A nanobody against a Pseudoalteromonas DUF3293 protein

The target is a DUF3293 domain-containing protein from Pseudoalteromonas, and the sequence used may be one domain of it.

Target: MNDIDKNVKSDFIPTSLWHSYKDVYFYPFSPIAHYINGAIISLWNPHADILSRKENKLTEQKNITSLSRLNVPIHYLFGGNHDMSYRELSISVDISLQLAQKISIRFNQRAFYFLDNNRITLYNSDNLEQNCVLDTLFTSRINRMTLPIKNTAQI

Starting nanobody: QVQLVESGGGLVQAGGSLRLSCAASGFTFSPLLTHWYRQAPGKEREWVAAIDPRLGFTHYADSVKGRFTISRDNAKNTVYLQMNSLKPEDTAVYYCNVQAVDEDNNLYTYWGQGTQVTVSA

Predicted structure:
């Protein structure tokens, strides 16, 4: 058997995790028009590791502080599952795909979303060739129901 | 106990200026955004402007761009809305709104009582 494992792209996101990323919903904090272009990037759970409350608040603060030189508006939202029982604080910023990738890598996020006039593309942060245009628009993935008390996005 | 105290409303002639204030106190966790909304009689509440208190970035509704300026004084824990070149269609009750999240990403939304702005022709 040749060194096939050495030729496999080690930066690919496994199918089960990729499927979870494709099944995303959003809870915007501001008018929807602010979110339909640019990047959506999570502030929580770097490396796709579920962290404690304390660890996520520290990570969130570090990530927000690292954006102090960004010269575009930042809008907040949750990204998560359909009923928001799993939800991560996230940002929306209308920036280039290349800058979005750099920020996502700095946040140690395995993936991010990129919006082009309401159309969502899921990108692997470490390999933009692994991507998927999602089958519904951003506005079809918005949940404004009452948030569940418990959040399973942390230990 | 969170408190939002709005002030600065009043009666002004078209072309005039007013400065609204929203003084905030009692937060146990850092706010994410402070907004200004307005509501004219018989109309739905309308978003006007927002500021991120940590980063200072601002955003405006198209109807007020170039005329209104949102700003902050972090030492006073106060957000301002400077309204210039006022028009009769700016007549409304103006509301301060603060959004914050806790450690579990529970969203808390707080509203002030509102301050009346009336712009006469």
């Amino acid at each position: 058997m040749n060194d096939i494992d050495k030729n496999v792209k080690s930066d690919f996101i496994p199918t089960s995790l990729w499927h979870s990323y494709k099944d995303v919903y959003f809870y915007p904090f501001s008018p929807i028009a602010h979110y339909i272009n640019g990047a959506i990037i999570s502030l929580w759970n770097p490396h796709a590791d579920i962290l404690s409350r304390k660890e996520n608040k520290l990570t969130e603060q570090k990530n927000i502080t690292s954006l102090s030189r960004l010269n575009v508006p930042i809008h907040y939202l949750f990204g998560g599952n359909h009923d928001m029982s799993y939800r991560e604080l996230s940002i929306s910023v209308d920036i280039s795909l290349q800058l979005a990738q750099k920020i996502s890598i700095r946040f140690n996020q395995r993936a991010f979303y990129f919006l082009d006039n309401n159309r969502i593309t899921l990108y692997n942060s470490d390999n933009l060739e692994q991507n998927c245009v999602l089958d519904t628009l951003f506005t079809s993935r918005i949940n404004r129901m009452t948030l569940p008390i418990k959040n399973t996005a942390q230990i | 106990q969170v408190q939002l105290v709005e002030s600065g409303g009043g009666l002004v002639q078209a072309g005039g200026s007013l400065r609204l204030s929203c003084a905030a106190s009692g937060f146990t966790f850092s706010p994410l955004l402070t907004h200004w909304y307005r509501q004219a009689p018989g109309k739905e509440r309308e978003w006007v402007a927002a500021i991120d208190p940590r980063l200072g970035f601002t955003h405006y509704a198209d109807s007020v761009k170039g005329r209104f300026t949102i700003s902050r004084d972090n030492a006073k824990n106060t957000v301002y809305l400077q309204m210039n070149s006022l028009k009769p269609e700016d007549t409304a009750v103006y509301y301060c709104n603060v959004q914050a999240v806790d450690e579990d990403n529970n969203l808390y939304t707080y509203w002030g009582q509102g301050t009346q702005v009336t712009v006469s022709a």

Numbering is sequential along each chain, with no antibody scheme. The target's site includes strands bearing Tyr27, Tyr76, Phe78 and Arg87, a loop bearing Phe29, and helical residues Arg53 and Ile64. All structures and changes in binding described here are computed, and none is measured. Each mutant is built on and compared with the baseline, the best design up to that point. Substitutions are always in the nanobody.

Mutant 1. With isoleucine in place of Arg54 (CDR2) and asparagine in place of Thr109 (CDR3), the modelled interaction gets much stronger. Arg54's hydrogen bond to target Tyr76 disappears, and neither new residue makes steady contact. Nearby, nanobody Leu55 now reaches target Leu67, and Asn105 rests against target Arg87. The gain may therefore be indirect. Both substitutions enter the baseline.

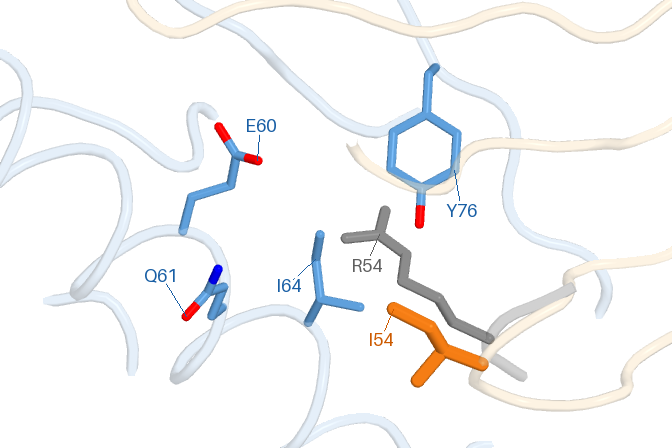
Isoleucine (orange) in place of Arg54 (gray), with target Glu60, Gln61, Ile64 and Tyr76 (blue). Dashes in these pictures mark polar contacts in a single prediction; the text goes by what most predictions agree on, which may be fewer bonds.

Mutant 2. Threonine in place of Leu32 (CDR1) and tyrosine in place of Val101 (CDR3) make the modelled interface deteriorate sharply. No reliable binding arrangement emerges. Both original residues lie against target Phe29, with Leu32 also meeting Tyr76 and Val101 meeting Phe78. Adding polarity and bulk plausibly disrupts this aromatic patch.

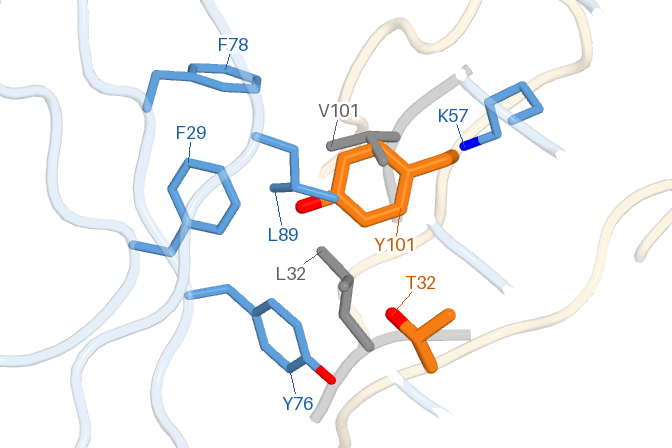
Tyrosine in place of Val101 and threonine in place of Leu32, overlaid on the earlier pose, with target Phe29, Tyr76 and Phe78.

Mutant 3. Leucine in place of Pro53 (CDR2), together with tyrosine in place of Glu103 (CDR3), gives a stronger modelled interaction. Position 53 has no steady contact either way. Tyr103 keeps the glutamate's contact with target Arg53 but not with Lys57. Nanobody Asp52 and Ile54 gain packing against target Tyr76 and Ile64 respectively, while some other contacts lapse. Neither substitution can be credited alone, and both carry forward.

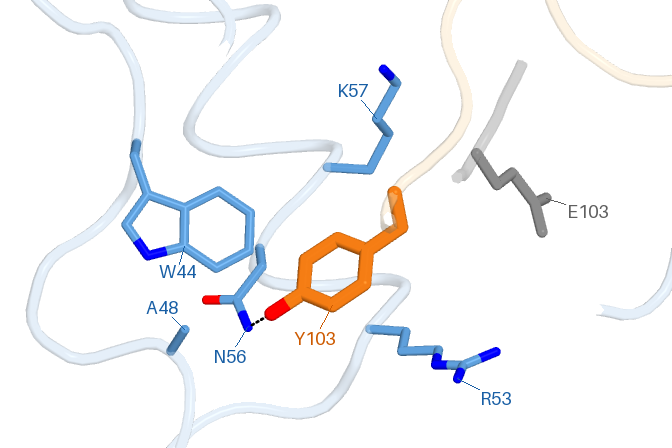
Tyrosine in place of Glu103, with target Trp44, Arg53 and Lys57.

Mutant 4. With glutamate in place of Gln99 and valine in place of Leu107, both in CDR3, the modelled interaction gets far weaker. Glu99 presses against target Phe29, which glutamine only grazes. Valine retains target Phe29, Phe78 and Leu147 but loses Tyr27. A charge beside an aromatic ring and a shorter hydrophobic side chain could each be costly.

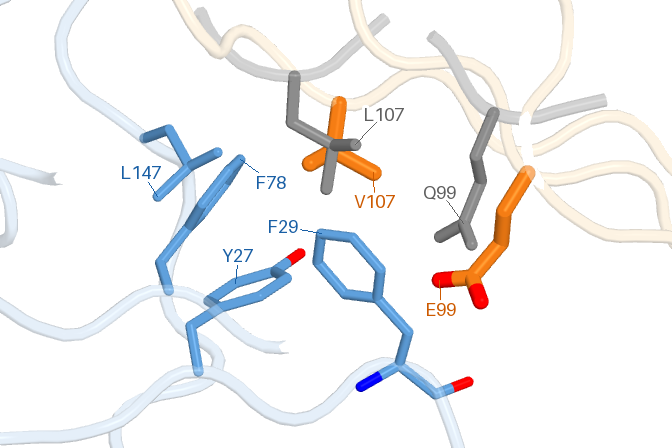
Valine in place of Leu107 and glutamate in place of Gln99, with target Tyr27, Phe29 and Phe78.

Mutant 5. Tyrosine goes in place of Leu55 (CDR2) and glutamine in place of Asp104 (CDR3), and the modelled interface deteriorates greatly. The nanobody binds in a different orientation, with neither new residue in steady contact. Gone are leucine's packing against target Ile64, Ser68 and Ile74 and aspartate's salt bridge to target Arg53, which neutral glutamine cannot form.

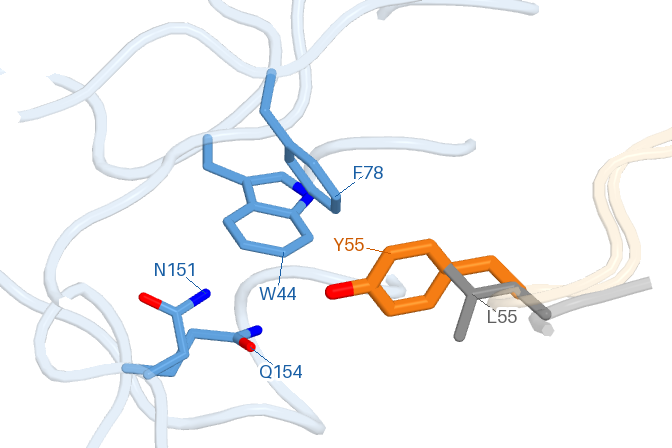
Tyrosine in place of Leu55, with the old binder overlaid on the new pose and target Trp44, Phe78 and Asn151.

Mutant 6. Glutamate in place of Tyr103 and aspartate in place of Asn105 leave the modelled interaction much weaker. The complex cannot be placed with confidence. Asn105 ordinarily sits against target Phe78, Arg87 and Glu88 and hydrogen-bonds to the Arg87 backbone. Aspartate lacks its side-chain hydrogen-bond donor and is the likelier cause, since earlier baselines accommodate Glu103.

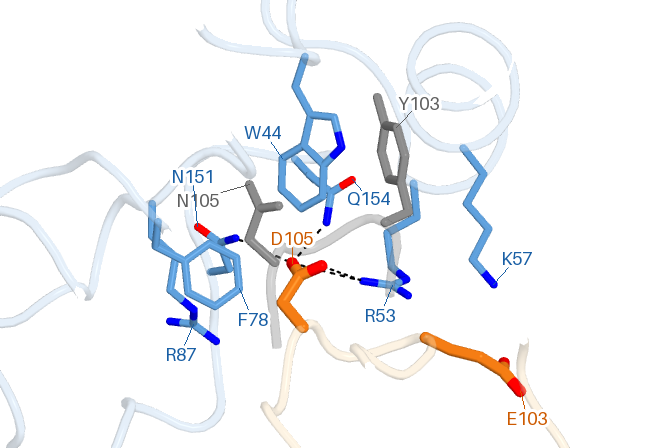
Aspartate in place of Asn105 and glutamate in place of Tyr103, with target Arg53, Phe78 and Arg87.

Mutant 7. With phenylalanine in place of Leu32 and arginine in place of Tyr103, the modelled interface deteriorates severely. No dependable pose remains. The larger ring may crowd target Phe29 and Tyr76, where leucine fits, while the arginine could be repelled by target Arg53.

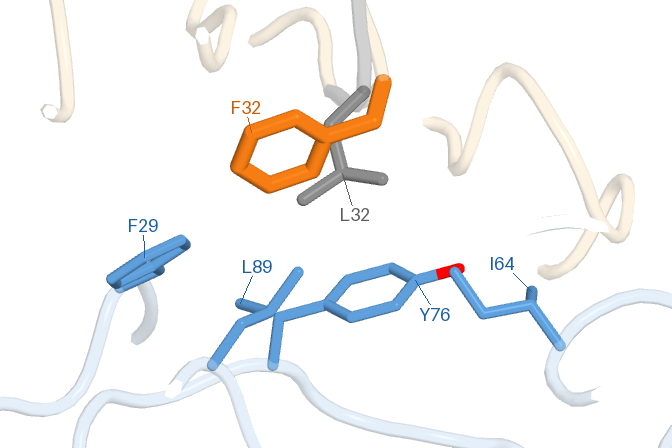
Phenylalanine in place of Leu32, overlaid on the earlier pose, with target Phe29, Tyr76 and Leu89.

Mutant 8. Valine in place of Ile54, leucine in place of Phe57 (CDR2) and leucine in place of Val101 make the modelled interaction far weaker. The docking becomes uncertain. In the baseline, Ile54 meets target Ile64, Phe57 covers target Val72 and Pro73, and Val101 nestles among target Phe29, Phe78 and Leu89. All three stay hydrophobic, suggesting that shape matters in at least one place.

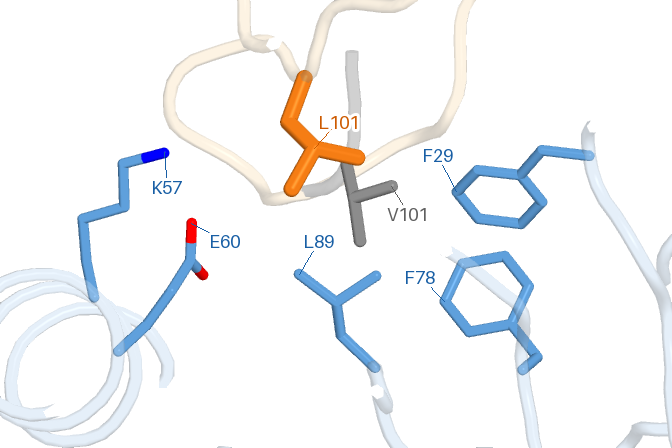
Leucine in place of Val101, with target Phe29, Phe78 and Leu89.

Mutant 9. Lysine in place of Val101, alanine in place of Tyr103 and tryptophan in place of Asp104 cause a steep deterioration of the modelled interface. The nanobody finds no trustworthy position. Lysine brings charge to a hydrophobic spot, alanine offers target Arg53 little surface, and tryptophan cannot form the salt bridge. Any of these could contribute.

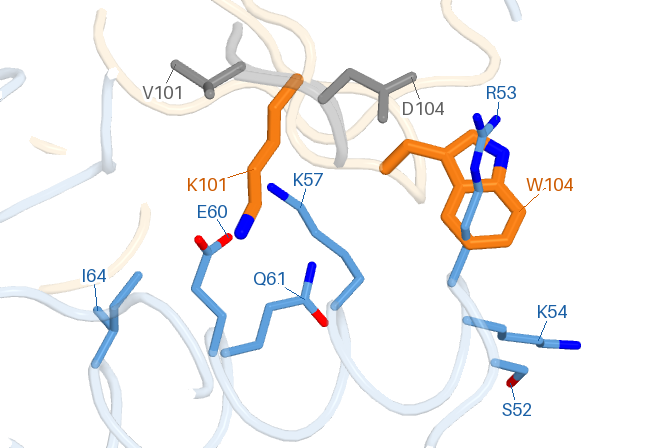
Lysine in place of Val101 and tryptophan in place of Asp104, overlaid on the earlier pose, with target Arg53, Lys54 and Lys57.

Mutant 10. With valine in place of Asn105 and aspartate in place of Asn106 (CDR3), the modelled interaction gets much weaker. The pose shifts, and Val105 has no steady partner. Asp106 trades a hydrogen bond with target Arg87 for a salt bridge and also reaches target Phe78 and Asn151. These gains apparently cannot replace Asn105's packing and backbone bonding.

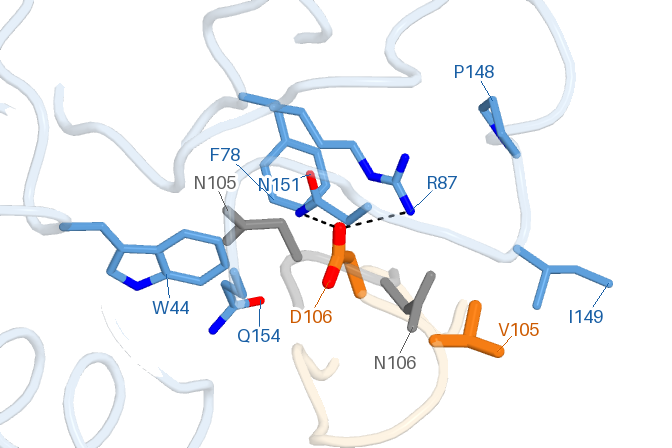
Aspartate in place of Asn106 and valine in place of Asn105, with target Phe78, Arg87 and Asn151.

Mutant 11. Phenylalanine in place of Leu55, valine in place of Tyr103 and phenylalanine in place of Asn106 leave the modelled interaction essentially unchanged. Phe55 keeps leucine's partners and adds target Leu67, while Val103 touches target Arg53 and Lys57. Phe106 exchanges the hydrogen bond to target Arg87 for packing against Leu147, Pro148 and Ile149. These positions seem to allow some variety, but the baseline stays.

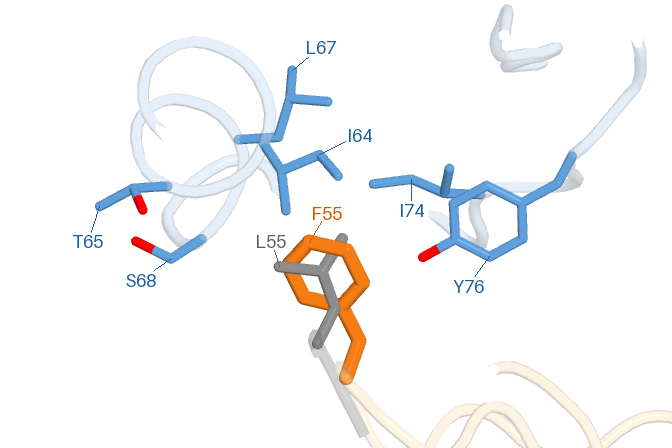
Phenylalanine in place of Leu55, with target Ile64, Leu67, Ser68 and Ile74.

Mutant 12. With isoleucine in place of Leu32 and tryptophan in place of Leu33 (CDR1), the modelled interface deteriorates markedly. Both positions keep target Phe29 and Tyr76, and tryptophan adds target Ser30 and His75. Nanobody Val101 loses its backbone hydrogen bond to target Lys57, but that also happens in the previous mutant, so the contacts do not explain the drop.

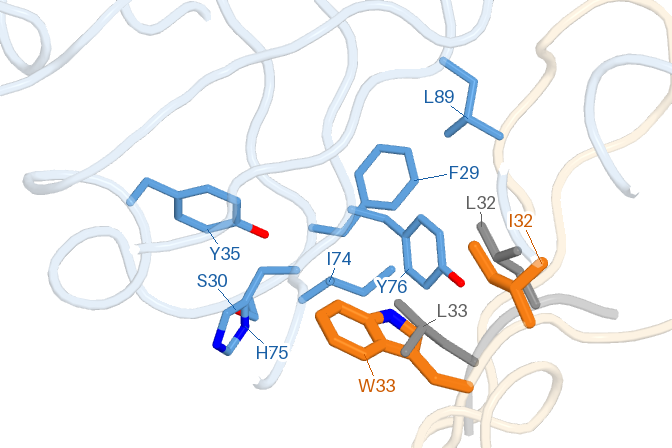
Tryptophan in place of Leu33 and isoleucine in place of Leu32, with target Phe29, His75 and Tyr76.

Mutant 13. Proline in place of Leu55 and glutamate in place of Asp104 weaken the modelled interaction drastically. No convincing complex forms. Proline constrains the backbone and lacks leucine's reach toward target Ile64 and Ile74. Glutamate keeps the negative charge, but its extra length may misplace it relative to target Arg53.

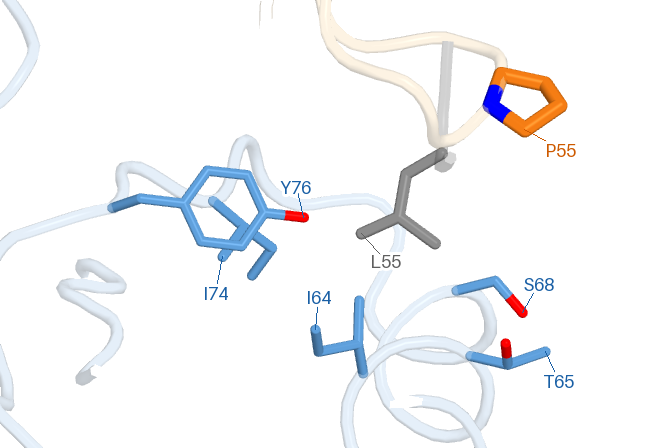
Proline in place of Leu55, overlaid on the earlier pose, with target Ile64, Ser68 and Ile74.

Mutant 14. With methionine in place of Leu55, tyrosine in place of Phe57 and isoleucine in place of Tyr103, the modelled interaction is far weaker. The nanobody shifts, and all three positions lose their contacts, including those with target Ile64, Pro73 and Arg53. Since Phe55 and Val103 are tolerated, the new hydroxyl at 57 is a suspect, though an unconfirmed one.

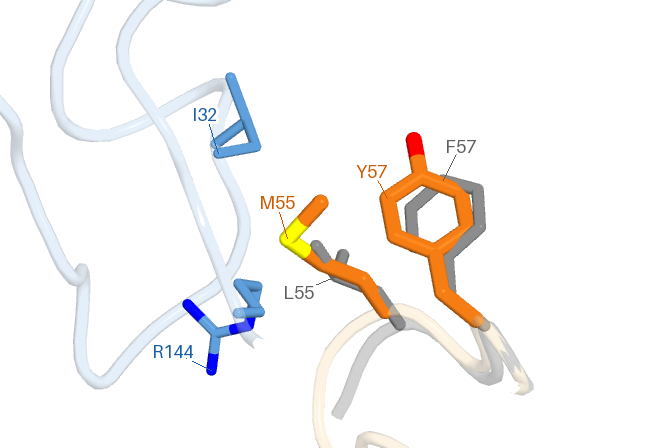
Methionine in place of Leu55 and tyrosine in place of Phe57, with the old binder overlaid on the new pose and target Ile32 and Arg144.

Mutant 15. Isoleucine in place of Ala100 (CDR3) and aspartate in place of Tyr103 make no appreciable difference to the modelled interface. Position 100 has no steady contact before or after. Asp103 only brushes target Arg53 and Lys57 despite its complementary charge, suggesting that tyrosine's packing there is dispensable. Neither substitution is kept.

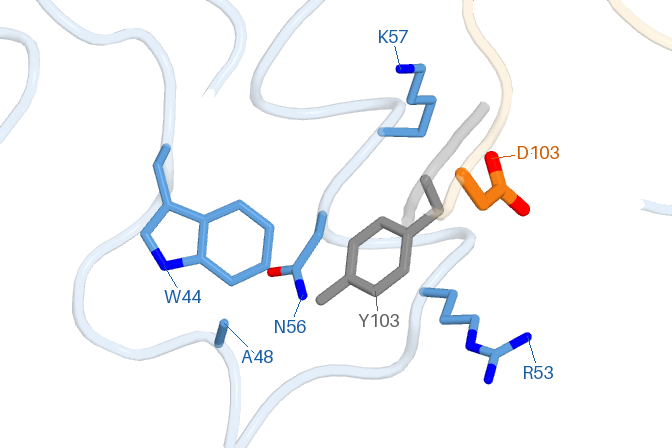
Aspartate in place of Tyr103, with target Arg53, Asn56 and Lys57.

Mutant 16. With histidine in place of the nanobody's Phe29 (CDR1), lysine in place of Leu33 and arginine in place of Asn106, the modelled interface improves. Nanobody position 29 stays out of steady contact, and Arg106 gives up the hydrogen bond to target Arg87. Lys33 leaves target Phe29 but still lies along Tyr76, and it hydrogen-bonds to target His75 and the Ile74 backbone. That pairing of a nonpolar stem with a polar tip may explain the gain, though it is not tested alone. All three join the baseline.

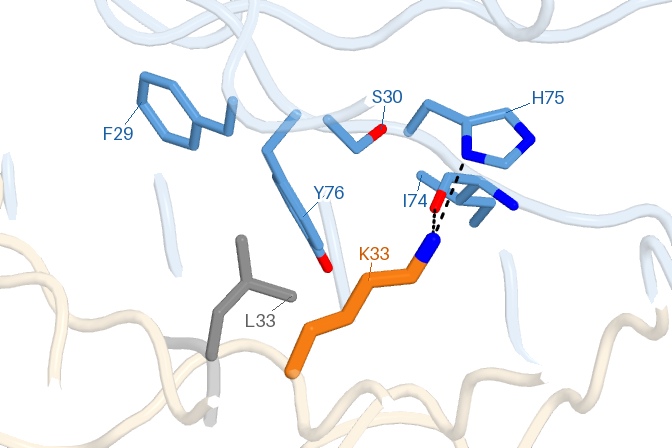
Lysine in place of Leu33, with target Ile74, His75 and Tyr76.

Mutant 17. Alanine in place of Leu55 and serine in place of Arg106 make the modelled interaction much weaker. Leucine sits against target Ile64, Leu67 and Ser68, whereas alanine scarcely reaches that helix. Position 106 makes only glancing contact either way, so the lost hydrophobic packing is the more probable cause.

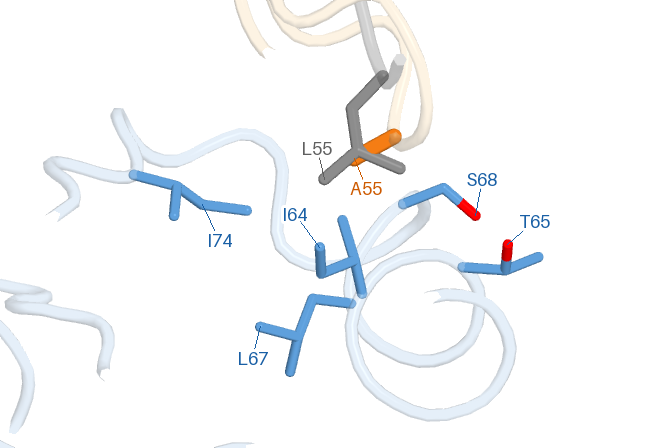
Alanine in place of Leu55, with target Ile64, Leu67 and Ser68.

The best design overall is mutant 16, which carries His29, Lys33, Leu53, Ile54, Tyr103, Arg106 and Asn109. Its interface is confidently modelled, and its predicted interaction is far stronger than that of the starting nanobody.

Final nanobody: QVQLVESGGGLVQAGGSLRLSCAASGFTHSPLKTHWYRQAPGKEREWVAAIDLILGFTHYADSVKGRFTISRDNAKNTVYLQMNSLKPEDTAVYYCNVQAVDYDNRLYNYWGQGTQVTVSA

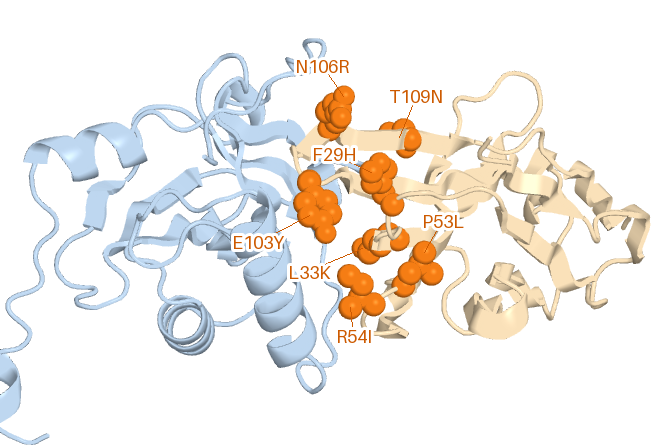
The final complex, with the target pale blue, the nanobody pale orange and the substituted side chains as orange spheres.

The predictions favor closely fitted aliphatic side chains on the target's aromatic patch: nanobody Leu32 against Tyr76, Val101 against Phe29 and Phe78, and Leu107 reaching Tyr27, with neutral Gln99 alongside. Around the target's Ile64 helix and the following loop, they favor nanobody Ile54, leucine or phenylalanine at 55, and Phe57. The preferred polar contacts are nanobody Asp104 with target Arg53, Asn105 with the target Arg87 backbone, and Lys33 with target Ile74 and His75. Positions 103 and 106 appear more permissive.

Since every mutant combines substitutions, these preferences are inferences. The predictions argue against shrinking nanobody position 55, adding bulk or charge at 101, and replacing Leu32, Phe57, Asp104 or Asn105, even with close chemical relatives.